# Designing a nanobody against a DsrE family protein

The binder covers a patch of a DsrE family protein from unclassified Thermoplasmatales. On one side, a short helix and the loop after it present charged and polar groups. On the other, a strand leads past a phenylalanine into the start of a second helix.

Target: MTGRALIIISSGEEAREKAMTGIMYAVNAKKNNWLDDVRLMFFGPSEKLILSEDEEIRNSMEAIRKAGLVPTACKAIARNEDIEPKLIKNGVNVEFVGTTISNLIREGYSVLTF

Starting nanobody (VHH): QVQLQESGGGLVQPGGSLRLSCAASGSISSMGEMGWYRQTPGNQRELVATILGLGKLKYADSLKGRFTISRENAENTVYLQMNSLKPEDTAIYYCKYEGETPYEPDAIYWGQGTQVTVSS

Co-folded model of the target and the binder:
């Protein structure tokens, strides 16, 4: 049995602690090899949160990078909010995510949402 | 496979109006973008107007106020209402879809274009 997770962070500034908890789990699970694969996605208000200049957020994004995670964000939301270039500059892969989520589910990934 | 069919082009006098439509066939996502681009001879296609997946509208600055884009939710159809037409609006108008399909997470499709000619 393989342990593979898709971590979807939806919460933004309105629930910052929830979003940070999900990021923390994804980073630790990847860094410490708790799972065979970890995929991190920002899908919702979190797409703006991760662009905050707050030191806490900047440190979390660096931790994601250092863990070797390349997070994905939803292009539809990114373009609607005019943040797509900023997300790309911050190392985030921007794509339409419906097919990506569905394919990971078909492959047996466990989905955790924050 | 997605196919886009434009209609509504033609010859019109300066100051006149036209309404373009573009119907998408095949499986498209409501989160995808649909819009209009135009091309004059010797130039690249330029944005006219687009509706983003979450409903935000974008227009080329020079066309704001004269052109209106809208979408018919149930029919996968986008419209371009063009008012106060000028000779410089003469171009081939292309419909574009950008979004996911069952086969691709980020696909781009173009229609074949419809000619708009503004001439006295």
């Amino acid at each position: 049995m393989t342990g593979r997770a898709l971590i979807i962070i939806s919460s933004g500034e309105e629930a910052r602690e929830k979003a940070m908890t999900g990021i923390m789990y994804a980073v630790n699970a990847k860094k410490n090899n708790w799972l065979d694969d970890v995929r991190l996605m920002f899908f919702g208000p979190s797409e703006k949160l991760i662009l905050s200049e707050d030191e806490e957020i900047r440190n979390s994004m660096e931790a994601i990078r250092k863990a070797g995670l390349v997070p994905t964000a939803c292009k539809a939301i990114a373009r609607n909010e005019d943040i797509e270039p900023k997300l790309i500059k911050n190392g985030v892969n921007v794509e339409f995510v419906g097919t990506t989520i569905s394919n990971l589910i078909r492959e047996g990934y466990s989905v955790l949402t924050f | 496979q997605v196919q886009l069919q434009e209609s509504g082009g033609g010859l019109v006098q300066p100051g006149g109006s036209l309404r373009l439509s573009c119907a998408a066939s095949g499986s498209i996502s409501s989160m995808g973008e649909m819009g209009w681009y135009r091309q004059t001879p010797g130039n690249q296609r330029e944005l006219v107007a687009t509706i983003l997946g979450l409903g935000k509208l974008k227009y080329a600055d020079s066309l704001k106020g004269r052109f209106t884009i809208s979408r018919e939710n149930a029919e996968n159809t986008v419209y371009l209402q063009m008012n106060s037409l000028k000779p410089e609006d003469t171009a081939i108008y292309y419909c574009k879809y950008e979004g996911e399909t069952p086969y691709e997470p980020d696909a781009i499709y173009w229609g074949q274009g419809t000619q708009v000619t503004v001439s006295s």

Numbering runs sequentially along each chain and follows no antibody scheme. All structures and binding outcomes here are computed, and none is measured.

In the starting design, the binder's CDR1 sets Met31 against target Ala76 and pairs Glu33 with target Arg79. In CDR2, Leu52 and Leu54 lie along that helix, while Lys56 and Lys58 reach target Asp82. In CDR3, Glu98, Glu100 and Asp106 gather around target Phe96, and Glu98 also forms salt bridges with target Lys75 and Arg79.

Every substitution is in the binder, and each mutant is built from, and compared with, the best design so far.

## Mutant 1

How does changing Glu100 to Ile and Glu104 to Asn affect affinity for the target?

Prediction: It probably lowers it, so the starting design stays. Glu100 hydrogen-bonds to the backbone of target Gly98 and Thr99, and to the Thr99 side chain. Ile rests against target Phe96 and Thr99 but cannot make those bonds, and the binder's Lys58 also loses its salt bridge. Position 104 has no steady contact before or after, so position 100 is the likelier cause.

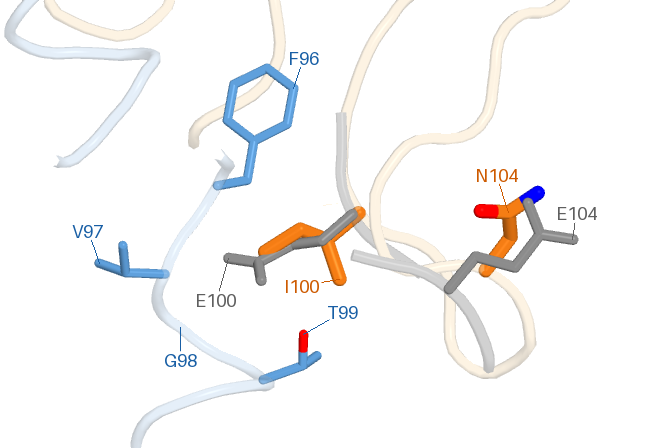
Glu100 to Ile and Glu104 to Asn with target Phe96 through Thr99, showing old side chains in gray, new ones in orange and target residues in blue. Here and below, any dashes link polar atoms that lie close in one sampled model; the text follows the consensus of the predictions, so the two can differ.

## Mutant 2

Which direction does binding move with Gly99 to Tyr and Glu104 to Tyr?

Prediction: It stays about flat, and neither substitution is kept. Gly99 only grazes target Phe96, whereas Tyr99 lies against it, and the binder's Lys56 gains a hydrogen bond to the backbone of target Asn80. Position 104 still has no lasting contact. The extra contacts bring no clear predicted benefit.

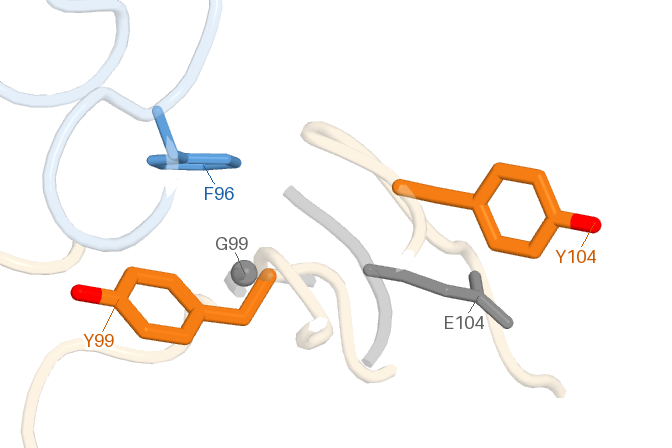
Gly99 to Tyr and Glu104 to Tyr, drawn with target Phe96.

## Mutant 3

Would you keep or drop the mutant with Gly99 to Leu and Asp106 to Phe?

Prediction: Drop it; binding suffers badly, and no reliable complex emerges. Asp106 touches target Phe96 and forms a salt bridge with target Lys75, which Phe cannot reproduce. Leu99 meanwhile puts a branched side chain beside target Phe96. Either substitution could be responsible.

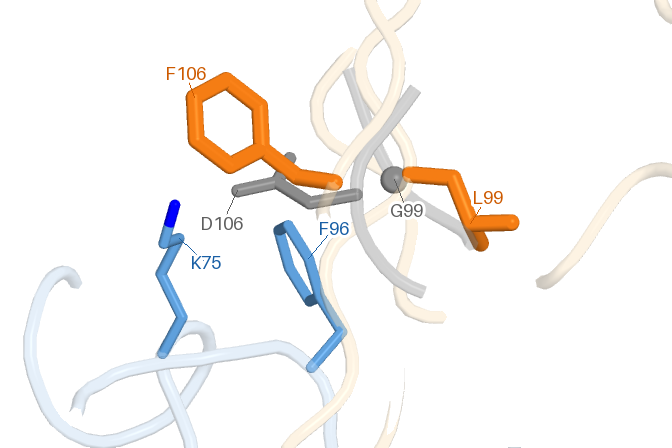
Asp106 to Phe and Gly99 to Leu, laid onto the earlier design's pose with target Lys75 and Phe96.

## Mutant 4

Does changing Gly32 to Arg and Leu54 to Val cost us anything in binding?

Prediction: Yes, a great deal, and the mutant is dropped. Its position on the target becomes uncertain. Gly32 sits at the edge of target Phe96, where a long cation may fit poorly, and Val may be too short to reach target Ile77 and Asn80 as Leu54 does. The two effects cannot be separated.

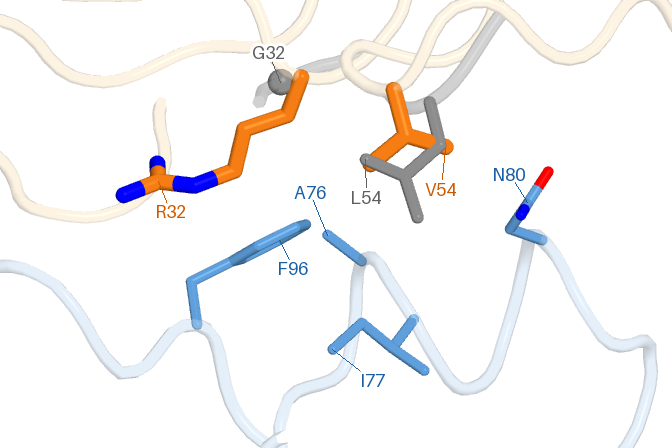
Leu54 to Val and Gly32 to Arg, with target Ala76, Ile77, Asn80 and Phe96.

## Mutant 5

Is Leu52 to Gly deleterious to binding?

Prediction: No, it is advantageous, and this becomes the best design so far. Leu52 leans on target Arg79, while Gly has no steady contact, and the salt bridge from the binder's Lys58 to target Asp82 disappears too. These losses do not explain a gain. Removing the side chain may relieve crowding around the target arginine or let CDR2 settle differently.

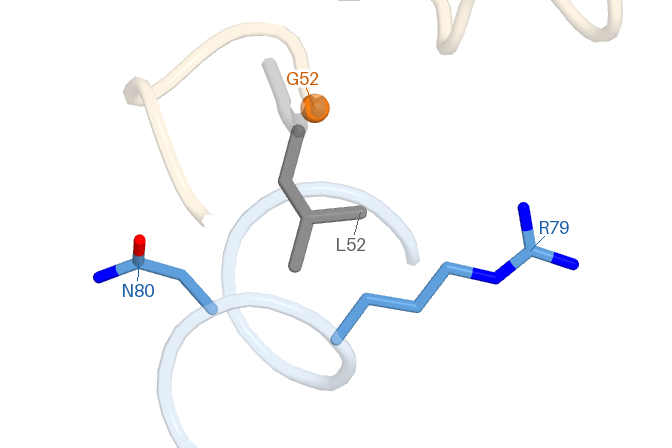
Leu52 to Gly, with target Arg79 and Asn80.

## Mutant 6

Can you say whether Pro105 to Ser with Ala107 to Val raises binding?

Prediction: It does, and both substitutions join Gly52 in the best design so far. Like the proline, Ser105 only brushes target Phe96 and Thr99, now also Thr100. Position 107 stays out of steady contact.

The larger changes are next door. The backbone of the binder's Thr101 gains a hydrogen bond to target Thr99, and its Asp106 shifts from target Phe96 to Glu95, despite their like charges. This suggests that CDR3 reseats itself, perhaps because proline no longer restrains it, though neither substitution is tested alone.

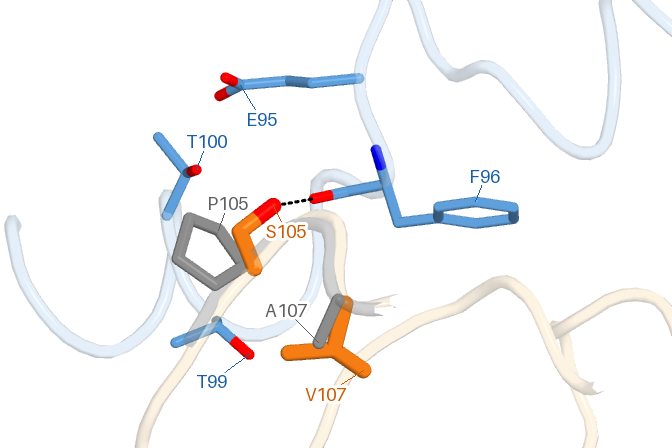
Pro105 to Ser and Ala107 to Val, with target Glu95, Phe96, Thr99 and Thr100.

## Mutant 7

How does changing Met31 to Phe and Ser105 to Leu affect affinity?

Prediction: It probably lowers it, so neither is kept. Met31 fits against target Ala76, whereas Phe only skims Ala76 and Phe96. Leu105 makes firmer contact with target Thr99 than Ser does, yet the pair fares worse. A rigid ring may be unable to follow the helix surface as flexible methionine does, although Leu105 could share the blame.

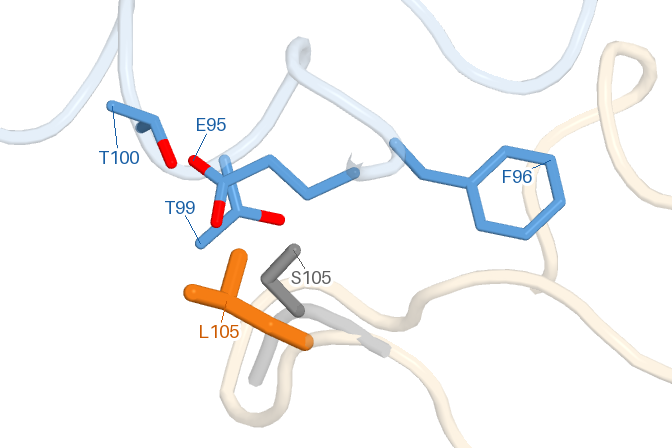
Ser105 to Leu, with target Glu95, Phe96, Thr99 and Thr100.

## Mutant 8

Which way does binding move with Glu100 to Gly and Glu104 to Ser?

Prediction: Downward, and the mutant is set aside. Gly100 gives up the hydrogen bonds to target Gly98 and Thr99 and hardly reaches the surface. The binder's Asp106 slips back from target Glu95 to Phe96, losing a hydrogen bond to the Phe96 backbone. Position 104 just grazes target Thr99 either way. As in mutant 1, suspicion falls on the missing carboxylate at 100, which suits the exposed backbone NH groups typical of a helix's first turn.

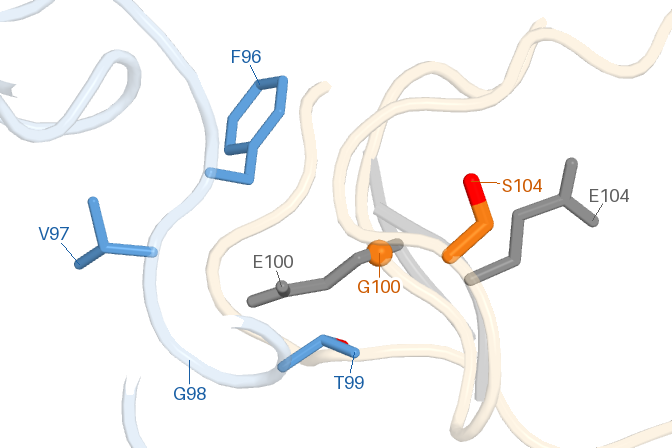
Glu100 to Gly and Glu104 to Ser, with target Phe96 through Thr99.

## Mutant 9

Would you keep or drop the mutant with Gly32 to Ile and Ser105 to Tyr?

Prediction: Drop it; binding falls sharply, with no dependable pose left to inspect. Both substitutions put bulk where small residues lightly touch target Phe96. This is the second steep fall involving Gly32, hinting that CDR1 needs glycine's size or flexibility there, but each comes with another substitution.

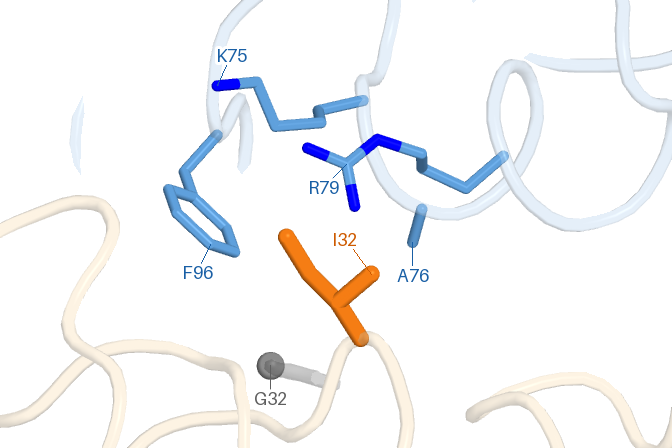
Gly32 to Ile, with target Lys75, Ala76, Arg79 and Phe96.

## Mutant 10

Does Leu54 to Met cost us anything in binding?

Prediction: No real cost; binding holds, and without a gain Leu54 stays. Met covers target Ile77 and Asn80 just as Leu does. The site appears to accept either of these similarly sized aliphatic side chains.

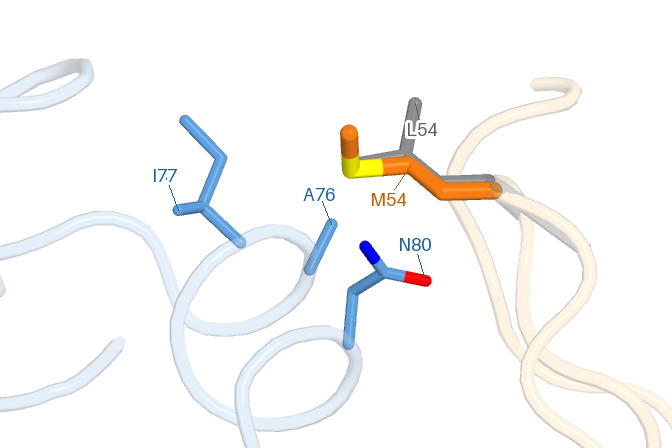
Leu54 to Met, with target Ala76, Ile77 and Asn80.

## Mutant 11

Is the combination of Lys56 to Glu and Gly99 to Met deleterious to binding?

Prediction: Yes, severely, and it is discarded. The complex can no longer be modelled with confidence. Lys56 lies on target Asn80 and pairs with target Asp82, so Glu would turn attraction into repulsion. Met99 adds a side chain near target Phe96 at the same time, leaving the charge reversal a plausible but unproven cause.

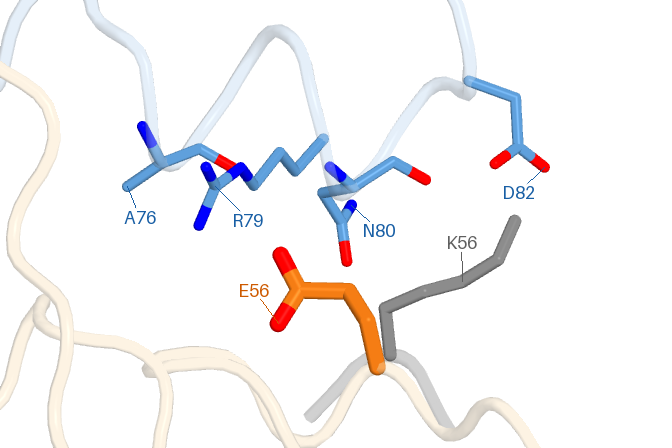
Lys56 to Glu, laid onto the earlier design's pose with target Ala76, Arg79, Asn80 and Asp82.

## Mutant 12

Can you say whether Ser105 to Tyr with Asp106 to Arg raises binding?

Prediction: It doesn't; it lowers it, and neither is kept. Tyr105 gains contact with target Glu95 and Thr99. Arg106 forms a salt bridge with target Glu95, but it gives up Asp's bridge to target Lys75 and its hydrogen bond to the target Phe96 backbone, and brings positive charge near Lys75. That exchange looks unfavorable, though Tyr may contribute. Because a pose survives with Tyr105 here, Ile32 becomes the stronger suspect in mutant 9.

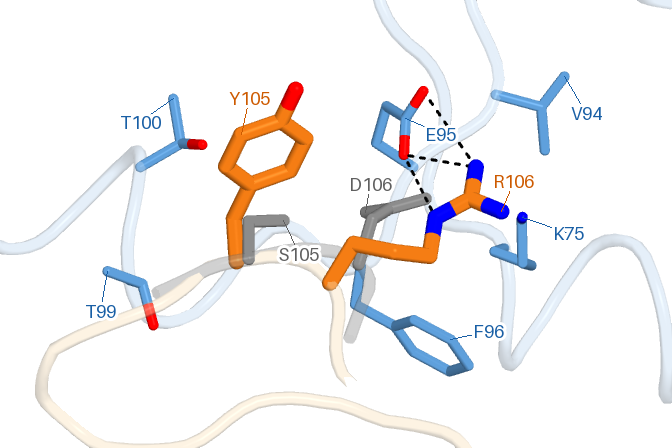
Asp106 to Arg and Ser105 to Tyr, with target Lys75, Glu95, Phe96 and Thr99.

## Mutant 13

How does changing Pro102 to Gly and Tyr103 to Arg affect affinity?

Prediction: It probably raises it, and both are carried into the best design so far. Pro102 and Tyr103 only graze target Thr99, as does the new Gly102. Arg103 reaches farther along the helix, hydrogen-bonding through its backbone to target Asn103 and lying against target Arg106. The binder's Glu100 gains close contact with target Thr99, while its Thr101 loses the hydrogen bond there.

Arginines can stack despite their like charges, and glycine may let the loop turn to allow this. The credit belongs to the pair.

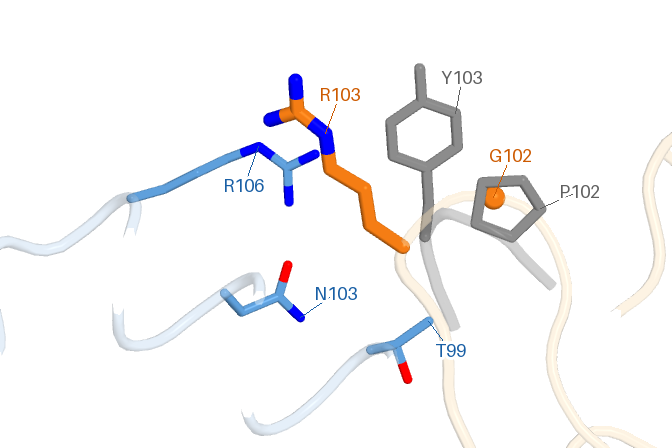
Tyr103 to Arg and Pro102 to Gly, with target Thr99, Asn103 and Arg106.

## Mutant 14

Which direction does binding move with Met31 to Tyr and Lys56 to Ser?

Prediction: Downward, so both are rejected. Tyr31, like Phe before it, trades methionine's close fit on target Ala76 for glancing contact with Ala76 and Phe96. Ser56 still touches target Asn80 but has no charge to pair with target Asp82. Either loss could account for the result.

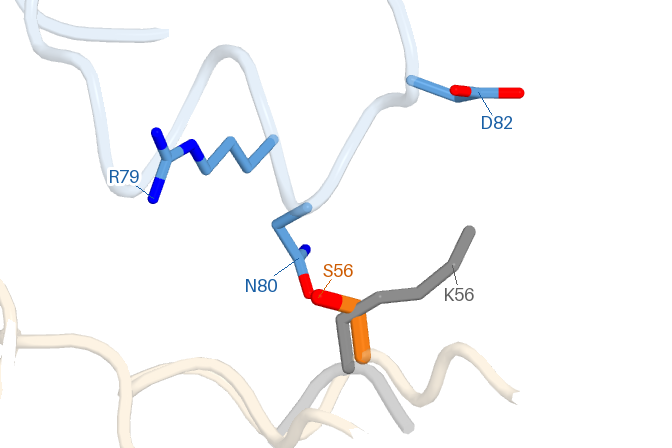
Lys56 to Ser, with target Arg79, Asn80 and Asp82.

## Mutant 15

Would you keep or drop the Leu54 to His mutant?

Prediction: Drop it; binding suffers greatly. His leaves target Ile77 and scarcely meets Asn80. The binder's Met31 also loses its contact with target Ala76, and a new hydrogen bond from its Lys56 to the target Asn80 backbone does not compensate. Since Met is tolerated, the site seems to need aliphatic packing that a flat, polar ring cannot supply.

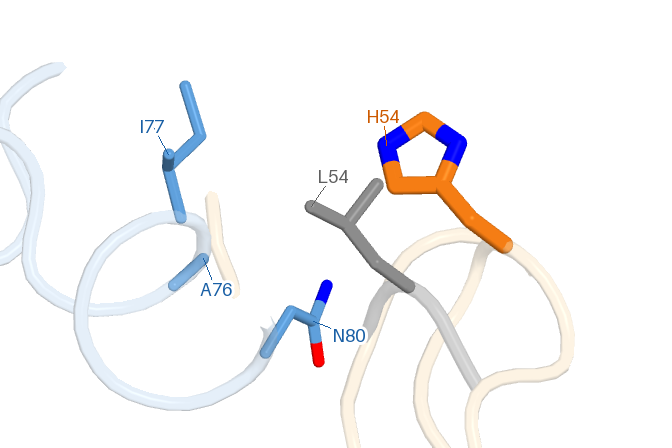
Leu54 to His, with target Ala76, Ile77 and Asn80.

## Mutant 16

Does Gly99 to Leu cost us anything in binding?

Prediction: Yes, heavily, and Gly99 stays. This substitution alone replaces a light touch on target Phe96 with a complex too uncertain to interpret, so it could also explain mutant 3. Size cannot be the whole reason, because Tyr99 is tolerated in mutant 2, albeit in an earlier design. A flat ring may fit beside target Phe96 where Leu, and possibly Met, cannot.

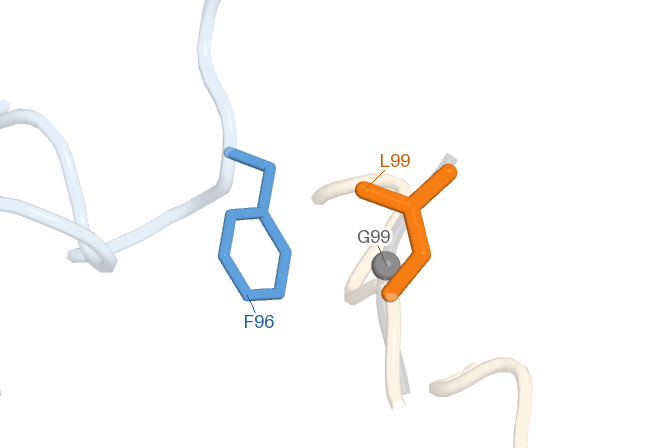
Gly99 to Leu, with target Phe96.

## Mutant 17

Is the combination of Glu100 to His and Arg103 to Asn deleterious to binding?

Prediction: Yes, strongly, and it is dropped. No trustworthy pose remains. His removes the carboxylate that bonds to target Gly98 and Thr99, while Asn removes the long side chain lying on target Arg106. Disturbing two holds on the same helix may be too much, though their shares are unknown.

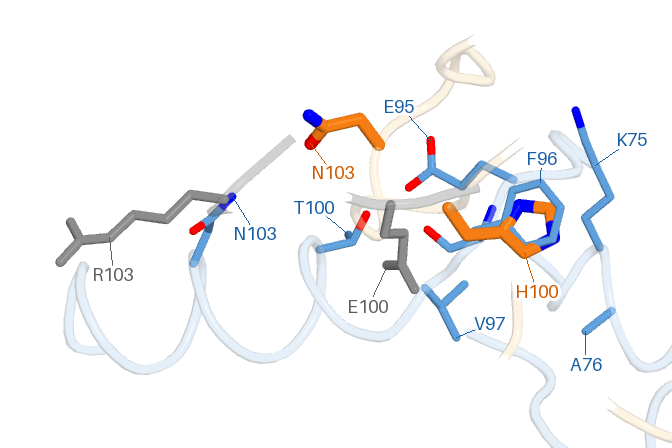
Glu100 to His and Arg103 to Asn, laid onto the earlier design's pose with target residues including Phe96, Thr100 and Asn103.

## Mutant 18

Can you say whether Glu100 to Asp raises binding?

Prediction: It doesn't; it lowers it, and Glu100 stays. Asp preserves the hydrogen bonds to target Gly98 and Thr99 but no longer fits closely against Gly98. The backbone of the binder's Gly102 gains a bond to target Thr99, while that of its Arg103 loses the one to target Asn103. The shorter side chain seems to tug the loop out of place, so length appears to matter as well as charge.

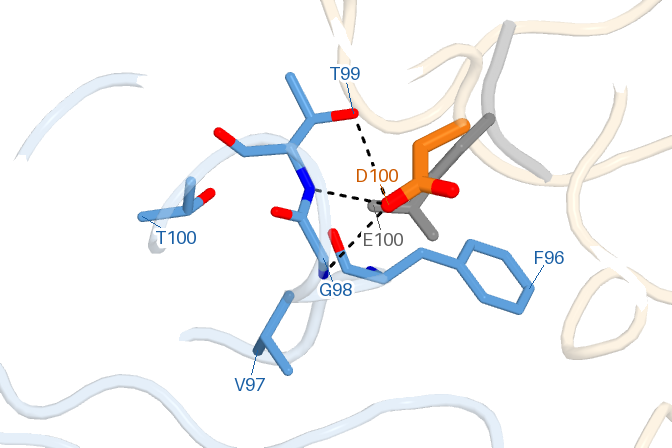
Glu100 to Asp, with target Phe96 through Thr100.

## What the target wants from a binder

The best design overall is mutant 13, which carries Leu52 to Gly, Pro102 to Gly, Tyr103 to Arg, Pro105 to Ser and Ala107 to Val. It is predicted to bind far better than the starting design, with a confidently modelled interface.

Final nanobody: QVQLQESGGGLVQPGGSLRLSCAASGSISSMGEMGWYRQTPGNQRELVATIGGLGKLKYADSLKGRFTISRENAENTVYLQMNSLKPEDTAIYYCKYEGETGRESDVIYWGQGTQVTVSS

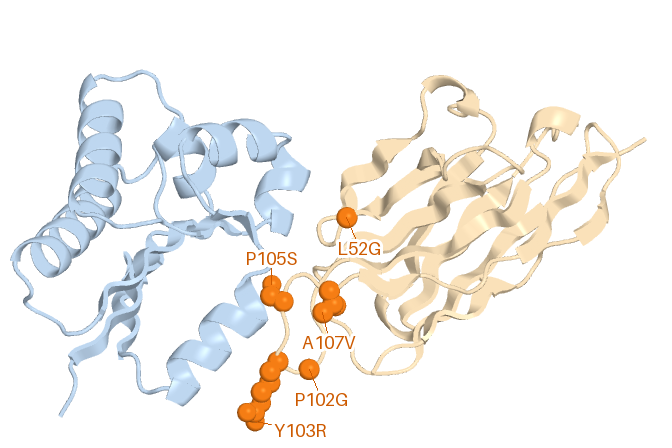
The whole final complex, with the target in pale blue, the binder in pale orange and side chains that differ from the start as orange spheres.

Around target Phe96, the predictions favor an acidic CDR3. The binder's Glu100 hydrogen-bonds to target Gly98 and Thr99, and even Asp is a poorer fit. Its Asp106 pairs with target Lys75, while Glu98 bridges target Lys75 and Arg79, helped at Arg79 by Glu33 from CDR1. Those two glutamates are never varied, so their importance is inferred from contacts alone.

Along the target's first helix and loop, the predictions favor Leu or Met at binder position 54 against Ile77 and Asn80, with Gly at 52. Less directly, they support Met31 on target Ala76 and Lys56 facing target Asp82. In CDR3, they favor Gly102 with Arg103, which reaches target Asn103 and Arg106, and Ser105 with Val107. In the final design, Ser105 hydrogen-bonds to target Phe96 and Thr99.

The clearest things to avoid in the binder are His at 54, Leu at 99 and any of the tested replacements for Glu100. Paired substitutions also caution against bulk at 32, aromatic rings at 31, and losing the positive charge at 56 or the negative charge at 106.